User: What chemical problem does a binder face on this BrnT family toxin from Candidatus Roizmanbacteria?

Target: MKRLIWDDINREHIKKHGVRVKEVNEAYLNKKLVSLSYLRRIKILGTTNKGRLLAIIISQNYCVVTARDMSRKERTKYYEKFKTD

Starting antibody Fv: VH: DVQLQESGPSLVKPSQTLSLTCSVTGDLNEFTIQSWIRKFPGNRLEYMGYVLYAGVTGYNPSLKSRISITRDTSKNQYYLDLNSVTTEDTATYYCANEPTGYWGQGTLVTVSA VL: DIVLTQSPATLSVTPGNSVSLSCRASQSIEGGLHWYQQKSHESPRLLIKAASTLVSGIPSRFSGSGSGTDFTLSINSVETEDFGMYFCQQYYGDPLTFGGGTKLEIK

Predicted structure:
Amino acid sequence: MKRLIWDDINREHIKKHGVRVKEVNEAYLNKKLVSLSYLRRIKILGTTNKGRLLAIIISQNYCVVTARDMSRKERTKYYEKFKTD
Amino acid sequence: DVQLQESGPSLVKPSQTLSLTCSVTGDLNEFTIQSWIRKFPGNRLEYMGYVLYAGVTGYNPSLKSRISITRDTSKNQYYLDLNSVTTEDTATYYCANEPTGYWGQGTLVTVSA
Amino acid sequence: DIVLTQSPATLSVTPGNSVSLSCRASQSIEGGLHWYQQKSHESPRLLIKAASTLVSGIPSRFSGSGSGTDFTLSINSVETEDFGMYFCQQYYGDPLTFGGGTKLEIK
Repeated sequence: MKRLIWDDINREHIKKHGVRVKEVNEAYLNKKLVSLSYLRRIKILGTTNKGRLLAIIISQNYCVVTARDMSRKERTKYYEKFKTD
Repeated sequence: DVQLQESGPSLVKPSQTLSLTCSVTGDLNEFTIQSWIRKFPGNRLEYMGYVLYAGVTGYNPSLKSRISITRDTSKNQYYLDLNSVTTEDTATYYCANEPTGYWGQGTLVTVSA
Repeated sequence: DIVLTQSPATLSVTPGNSVSLSCRASQSIEGGLHWYQQKSHESPRLLIKAASTLVSGIPSRFSGSGSGTDFTLSINSVETEDFGMYFCQQYYGDPLTFGGGTKLEIK
């Protein structure tokens, strides 16, 4: 699995949402739900090792665009996917 | 270094299902978007839909109930099924790798009685 | 659907002259536009991605500009191999859509 790409811009951007790089990397590596967003970006719904539910937007080249907590609709979709495992 | 090639029948009868295969060589990842596009006589291009390597699909609403895009990751193959074709589906069909912008050579499919 | 309107439909040019091709979107697509070239009997070739980024291997006489709704492909000093069809394509939102194309032909 390829690693997410970080730079000074995206590291600083996710701080605005109270999200740390370590948390994004964890949610990316754990069980995740993948879909498309605008500009052909990839949306990843994942869970940190401590159980925080993140929505991560990346480019198709693995560059992080943003990361934030999941919305209510996103949490519902995430739990529906994984409640029957 | 992605290479793509379309294959399938060049002639399909009205009301049948058009089925095409895209064979892909090169380095793909789980977020790679593979898509199908067709070019009608008269140079009009229509985006048909996509599938991610991870299996997520999306279709042009104009084709919604007739189109299915699937893939076999073990063969690196992507499939287009278009149901209930008419002569208006006559076009050159391309598969494409969206990250690179590389398209296959295209295959002309004629729908005729 | 996001409509892309390309103009002119046909552009006649003498090799050595410069041209600009227009693509207008029916709503803002930010920078989510690609430019493709397609010559007779060939597959489309990506020239410009994300409105302004020249694809590796494409001659520097090609350039792209614009954002929002108005986009331009410019060819400085057209060469004989440049004749053919040019399409814009938006990737801002689904379904992806193409412009109707501009045919670049020898004057």

Reply: The site mixes greasy strand residues with charged and polar ones, so a binder must cover hydrocarbon without stranding polar groups. Numbering each chain sequentially, heavy F31 starts against target Y28, V34, I42, I44, I58 and Y62, while heavy E98 and light D94 form salt bridges with target R40. All structures and outcomes here are computed and may be mistaken.

User: What comes of heavy Y50D, L52F and V56W with light Y92M?

Reply: Predicted binding is essentially unchanged. Heavy D50 trades ring contacts with target L36 and R40 for a salt bridge to R40, while light D94 loses its own. Heavy F52 spreads from target L36 to S35 and I42, heavy W56 finds no lasting partner, and light M92 drops a backbone hydrogen bond to target L39. Gains and losses may cancel, and the starting design remains the current lead.

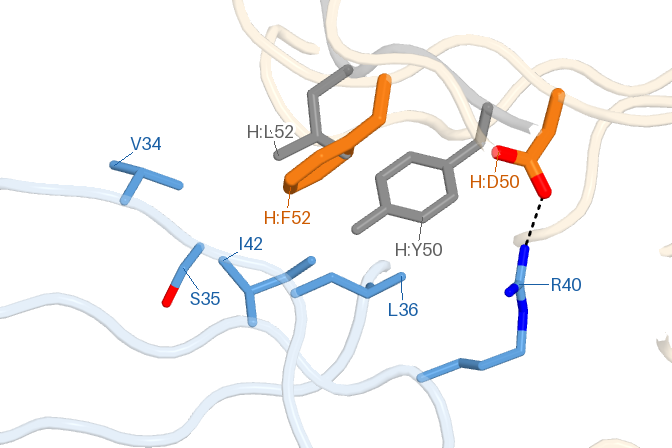
Heavy L52F and Y50D near target S35, L36, R40 and I42, with old side chains gray, new ones orange and target residues blue. These views use one predicted model apiece and draw its polar contacts as dashes; the text counts only contacts that most of the models share.

User: And heavy F31L, Y50R and E98R with light D94F?

Reply: This candidate is predicted to destabilize the complex. The antibody sits differently: heavy L31 leaves the hydrophobic patch, both new arginines pair with target D8, and light F94 lies against it too. Removing both acidic partners of target R40 plausibly contributes, but no change is isolated.

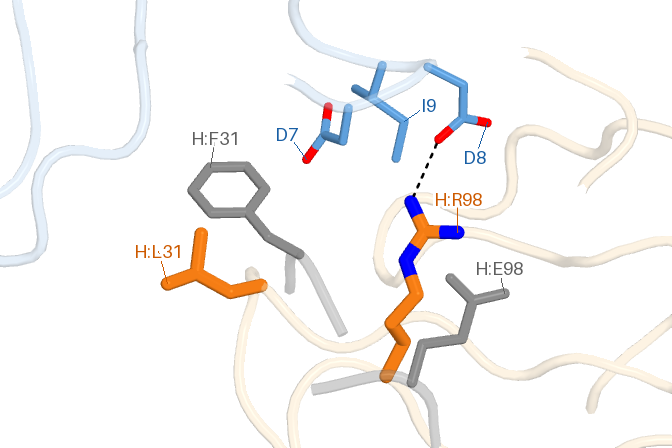
Heavy F31L and E98R near target D7, D8 and I9, with the old binder laid onto the new pose.

User: What about light Y92L alone?

Reply: It leaves predicted binding about the same. Leucine gives up target Y38 but keeps the side-chain contact and backbone hydrogen bond with L39, suggesting the ring is dispensable.

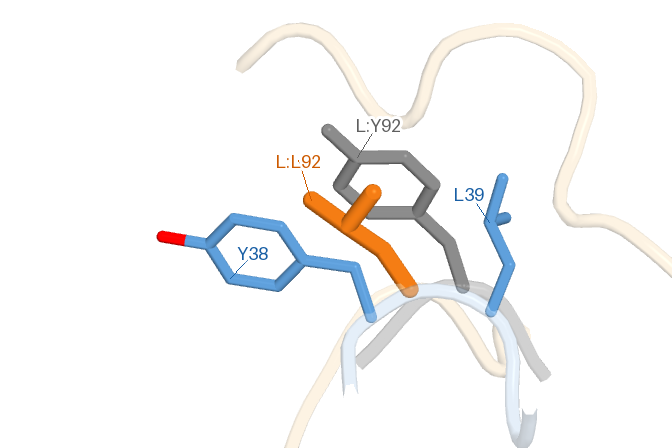
Light Y92L beside target Y38 and L39.

User: Light L96Q?

Reply: That is expected to hurt. Both residues touch target R40, so contacts alone don't explain it. A polar amide may suit arginine's hydrocarbon stem less well.

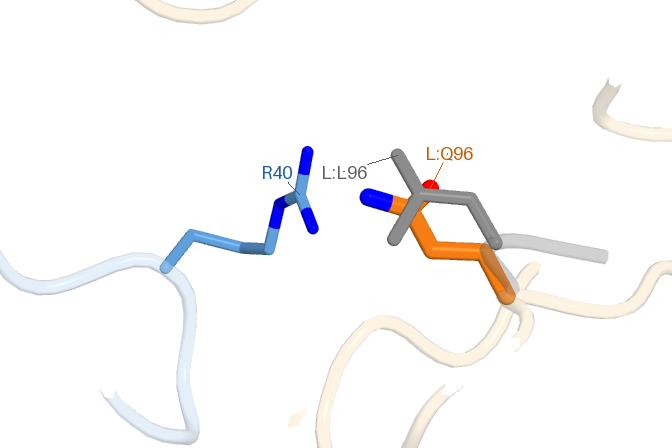
Light L96Q beside target R40.

User: How does heavy A54V fare?

Reply: Predicted binding is improved, and this candidate becomes the current lead. Neither residue at this CDR-H2 position holds a lasting target contact here, so the reason is unclear.

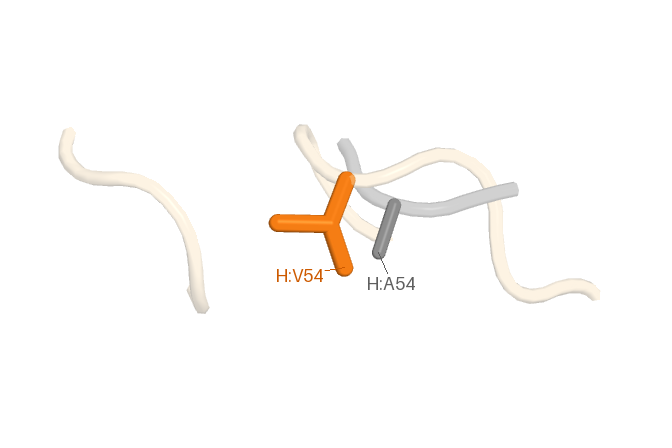
Heavy A54V, with no target residue close enough to draw.

User: Suppose we combine heavy F31I, I33H, L52F and V56I.

Reply: Predicted binding is sharply reduced. Heavy I31 loses target Y28 and I58, and heavy H33 keeps L36 but loses Q60. Heavy F52 adds target V34 and S35, while heavy I56 stays on V34. A poorly filled hydrophobic patch is a plausible cause, though the changes cannot be separated.

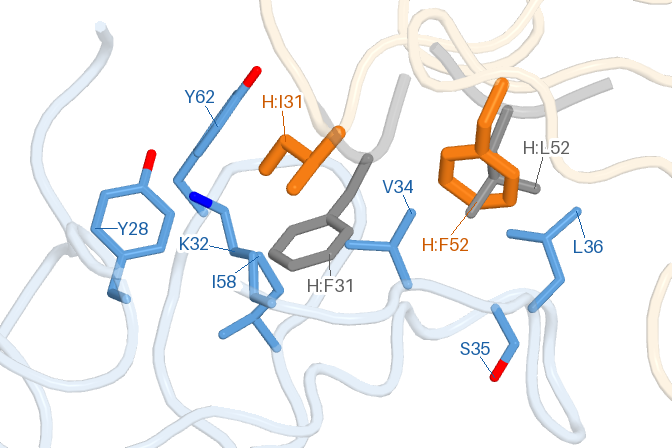
Heavy F31I and L52F near target Y28, V34, L36, I58 and Y62, with the old binder laid onto the new pose.

User: What does light D94V do?

Reply: It is predicted to destabilize the complex. The salt bridge to target R40 disappears and valine finds no replacement partner, suggesting that charge pairing matters here.

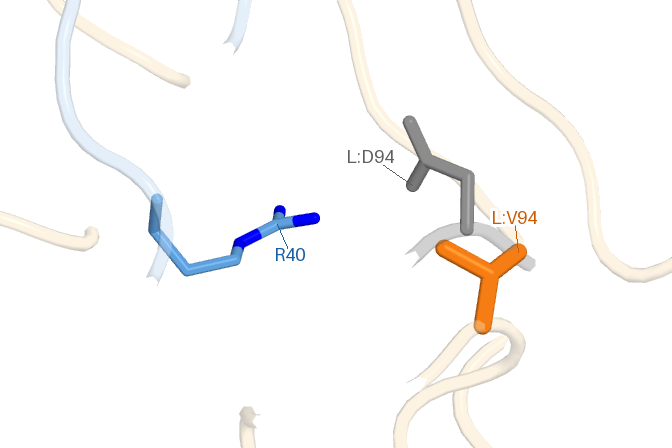
Light D94V near target R40.

User: And heavy E30V?

Reply: The change is expected to hurt. Glutamate rests against target Y62 and hydrogen-bonds to it, whereas the shorter, nonpolar valine only grazes it.

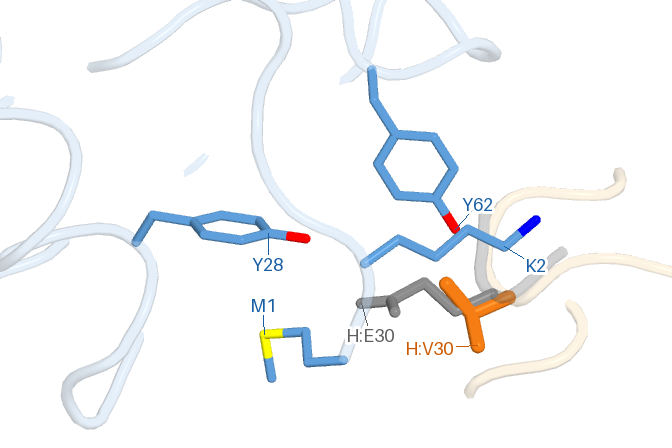
Heavy E30V near target K2, Y28 and Y62.

User: How about heavy I33M?

Reply: Predicted binding is reduced. Methionine keeps target L36 and Q60, reaches R40 and adds a backbone hydrogen bond to Q60, while heavy L52 loses L36. The longer, flexible chain may crowd its neighbours, so extra contacts need not help.

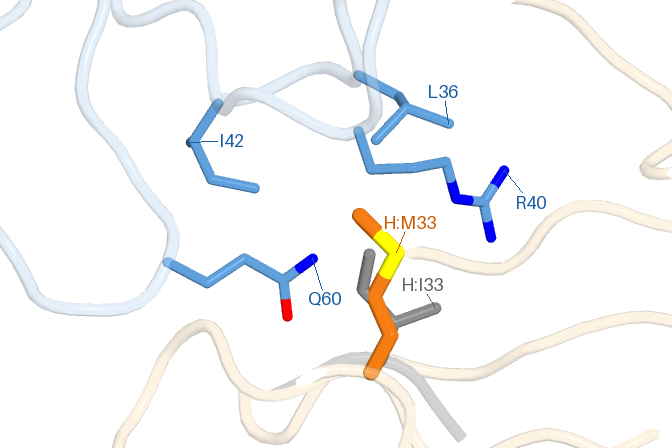
Heavy I33M among target L36, R40, I42 and Q60.

User: What happens with heavy P99N?

Reply: It is predicted to stabilize the complex and joins heavy A54V in the current lead. Proline only brushes target Q60, whereas asparagine's amide hydrogen-bonds to it. That may outweigh the contacts lost nearby with target Y62 and Q60.

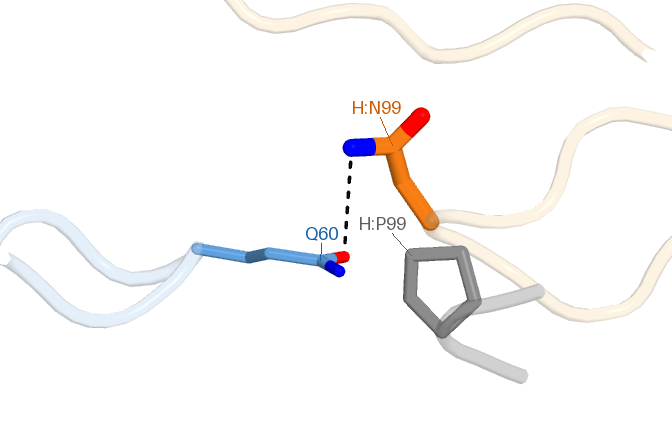
Heavy P99N beside target Q60.

User: Light E30R?

Reply: Predicted binding hardly moves. Glutamate only skims target L39, and arginine lands near the like-charged target R41. Water may screen the repulsion at this edge.

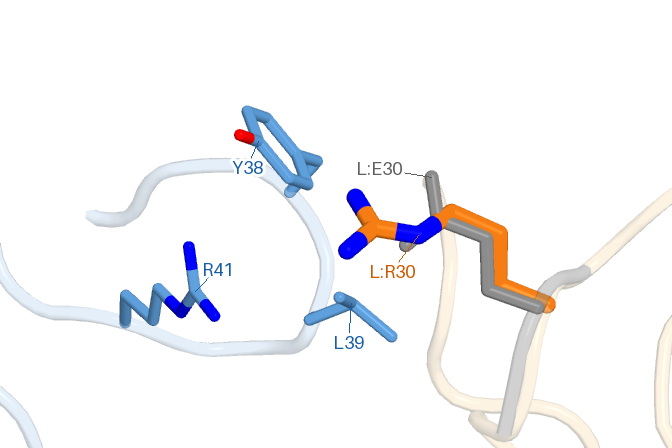
Light E30R near target Y38, L39 and R41.

User: What about heavy F31Y and Y50F with light Y92R and L96Y?

Reply: These are expected to hurt badly. No reliable bound arrangement emerges, so new contacts cannot be read. A hydroxyl in heavy F31's greasy patch or extra bulk beside target R40 could be responsible, but neither is isolated.

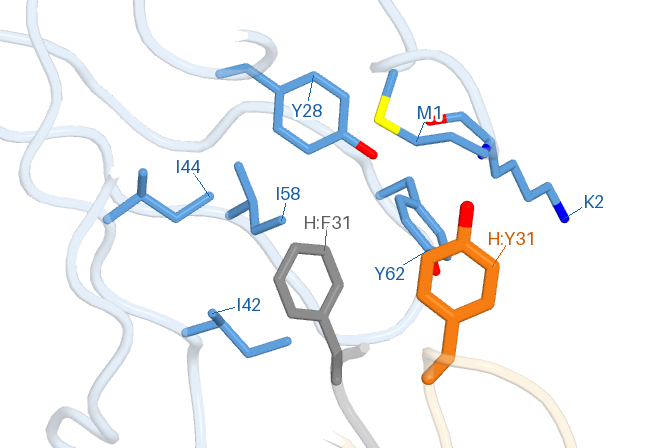
Heavy F31Y near target Y28, I42, I44, I58 and Y62, with the variant laid onto the earlier design's pose.

User: And light E30G?

Reply: Predicted binding is effectively unchanged. Glycine gives up the faint touch on target L39. Together with the arginine result, this suggests the side chain contributes little.

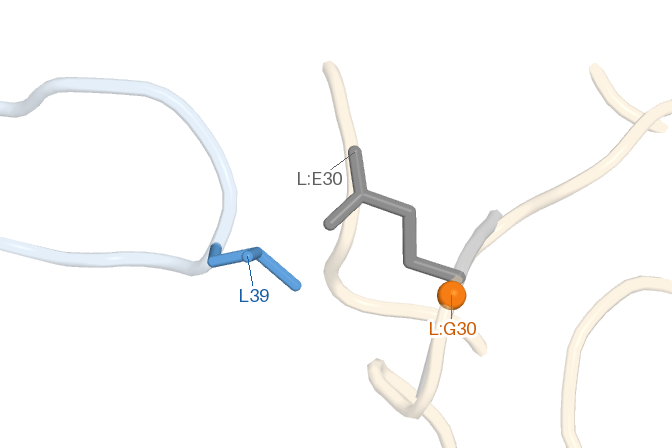
Light E30G near target L39.

User: What does light Y92A do?

Reply: It makes little difference to predicted binding. Alanine loses the side-chain contacts with target Y38 and L39 but keeps the backbone hydrogen bond to L39. Light E30 picks up Y38, perhaps compensating. The current lead stands.

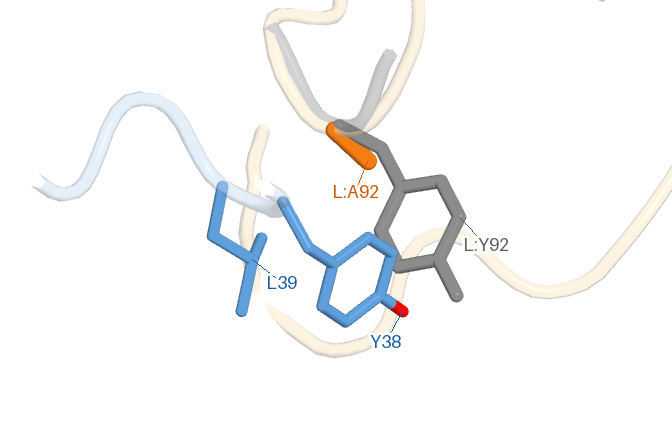
Light Y92A beside target Y38 and L39.

User: How does heavy I33P with light Y91G, Y92V and L96V fare?

Reply: Predicted binding is improved, and all of them enter the current lead. Heavy P33 touches target Q60 as well as L36. Light G91 largely withdraws from target L39 and R40, light V92 keeps L39 but loses Y38 and the backbone bond, and light V96 stays on R40. Heavy N29 and E30 gain hydrogen bonds with target Q60 and Y62, respectively, while heavy N99 loses its bond to Q60. Smaller side chains may let the antibody settle differently, but no single change can take credit.

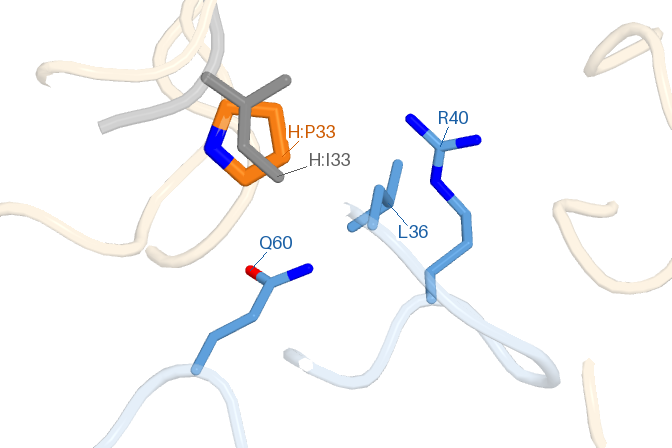
Heavy I33P near target L36, R40 and Q60.

User: And heavy P33S?

Reply: Predicted binding is greatly reduced, with no dependable placement of the antibody. Proline's ring lies against target L36 and Q60. Serine is polar and more flexible, so it may sacrifice both packing and loop shape.

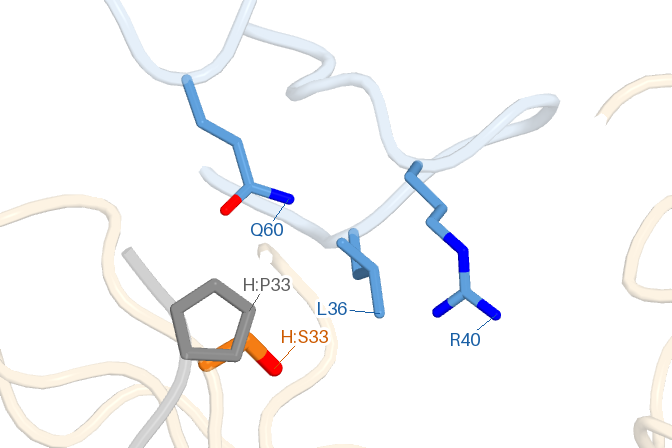
Heavy P33S near target L36, R40 and Q60.

User: Which design is best overall?

Reply: The current lead, carrying heavy I33P, A54V and P99N with light Y91G, Y92V and L96V. Its predicted binding is greatly improved over the start, and its modelled interface is confident.

Its sequence: VH: DVQLQESGPSLVKPSQTLSLTCSVTGDLNEFTPQSWIRKFPGNRLEYMGYVLYVGVTGYNPSLKSRISITRDTSKNQYYLDLNSVTTEDTATYYCANENTGYWGQGTLVTVSA VL: DIVLTQSPATLSVTPGNSVSLSCRASQSIEGGLHWYQQKSHESPRLLIKAASTLVSGIPSRFSGSGSGTDFTLSINSVETEDFGMYFCQQGVGDPVTFGGGTKLEIK

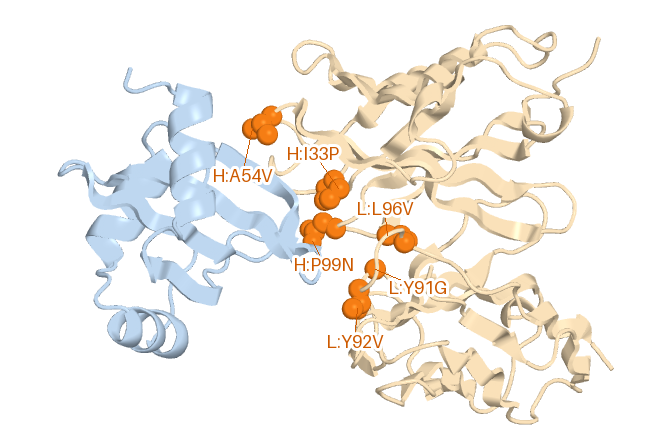
The whole final complex, with the target pale blue, the binder pale orange and side chains that differ from the start as orange spheres.

User: So what does this target want from a binder?

Reply: The predictions favor phenylalanine at heavy 31 across the target's hydrophobic patch, though it is only ever replaced alongside other changes. At heavy 33 they favor a compact nonpolar residue against target L36, with proline ahead of serine and isoleucine ahead of methionine.

Target R40 appears to want both charge pairing and nonpolar cover: heavy E98 supplies a salt bridge, heavy Y47 a hydrogen bond, and light V96 the hydrocarbon. Aspartate is preferred to valine at light 94, although its bridge is absent from the final model.

Along target Q60, N61 and Y62, the predictions favor polar partners such as heavy E30 and N99. Heavy V54, which ends up against target V34, is preferred to alanine, while light 30 and 92 tolerate variety. The predictions argue against making light 96 polar, making heavy 30 nonpolar or stripping the acids around target R40.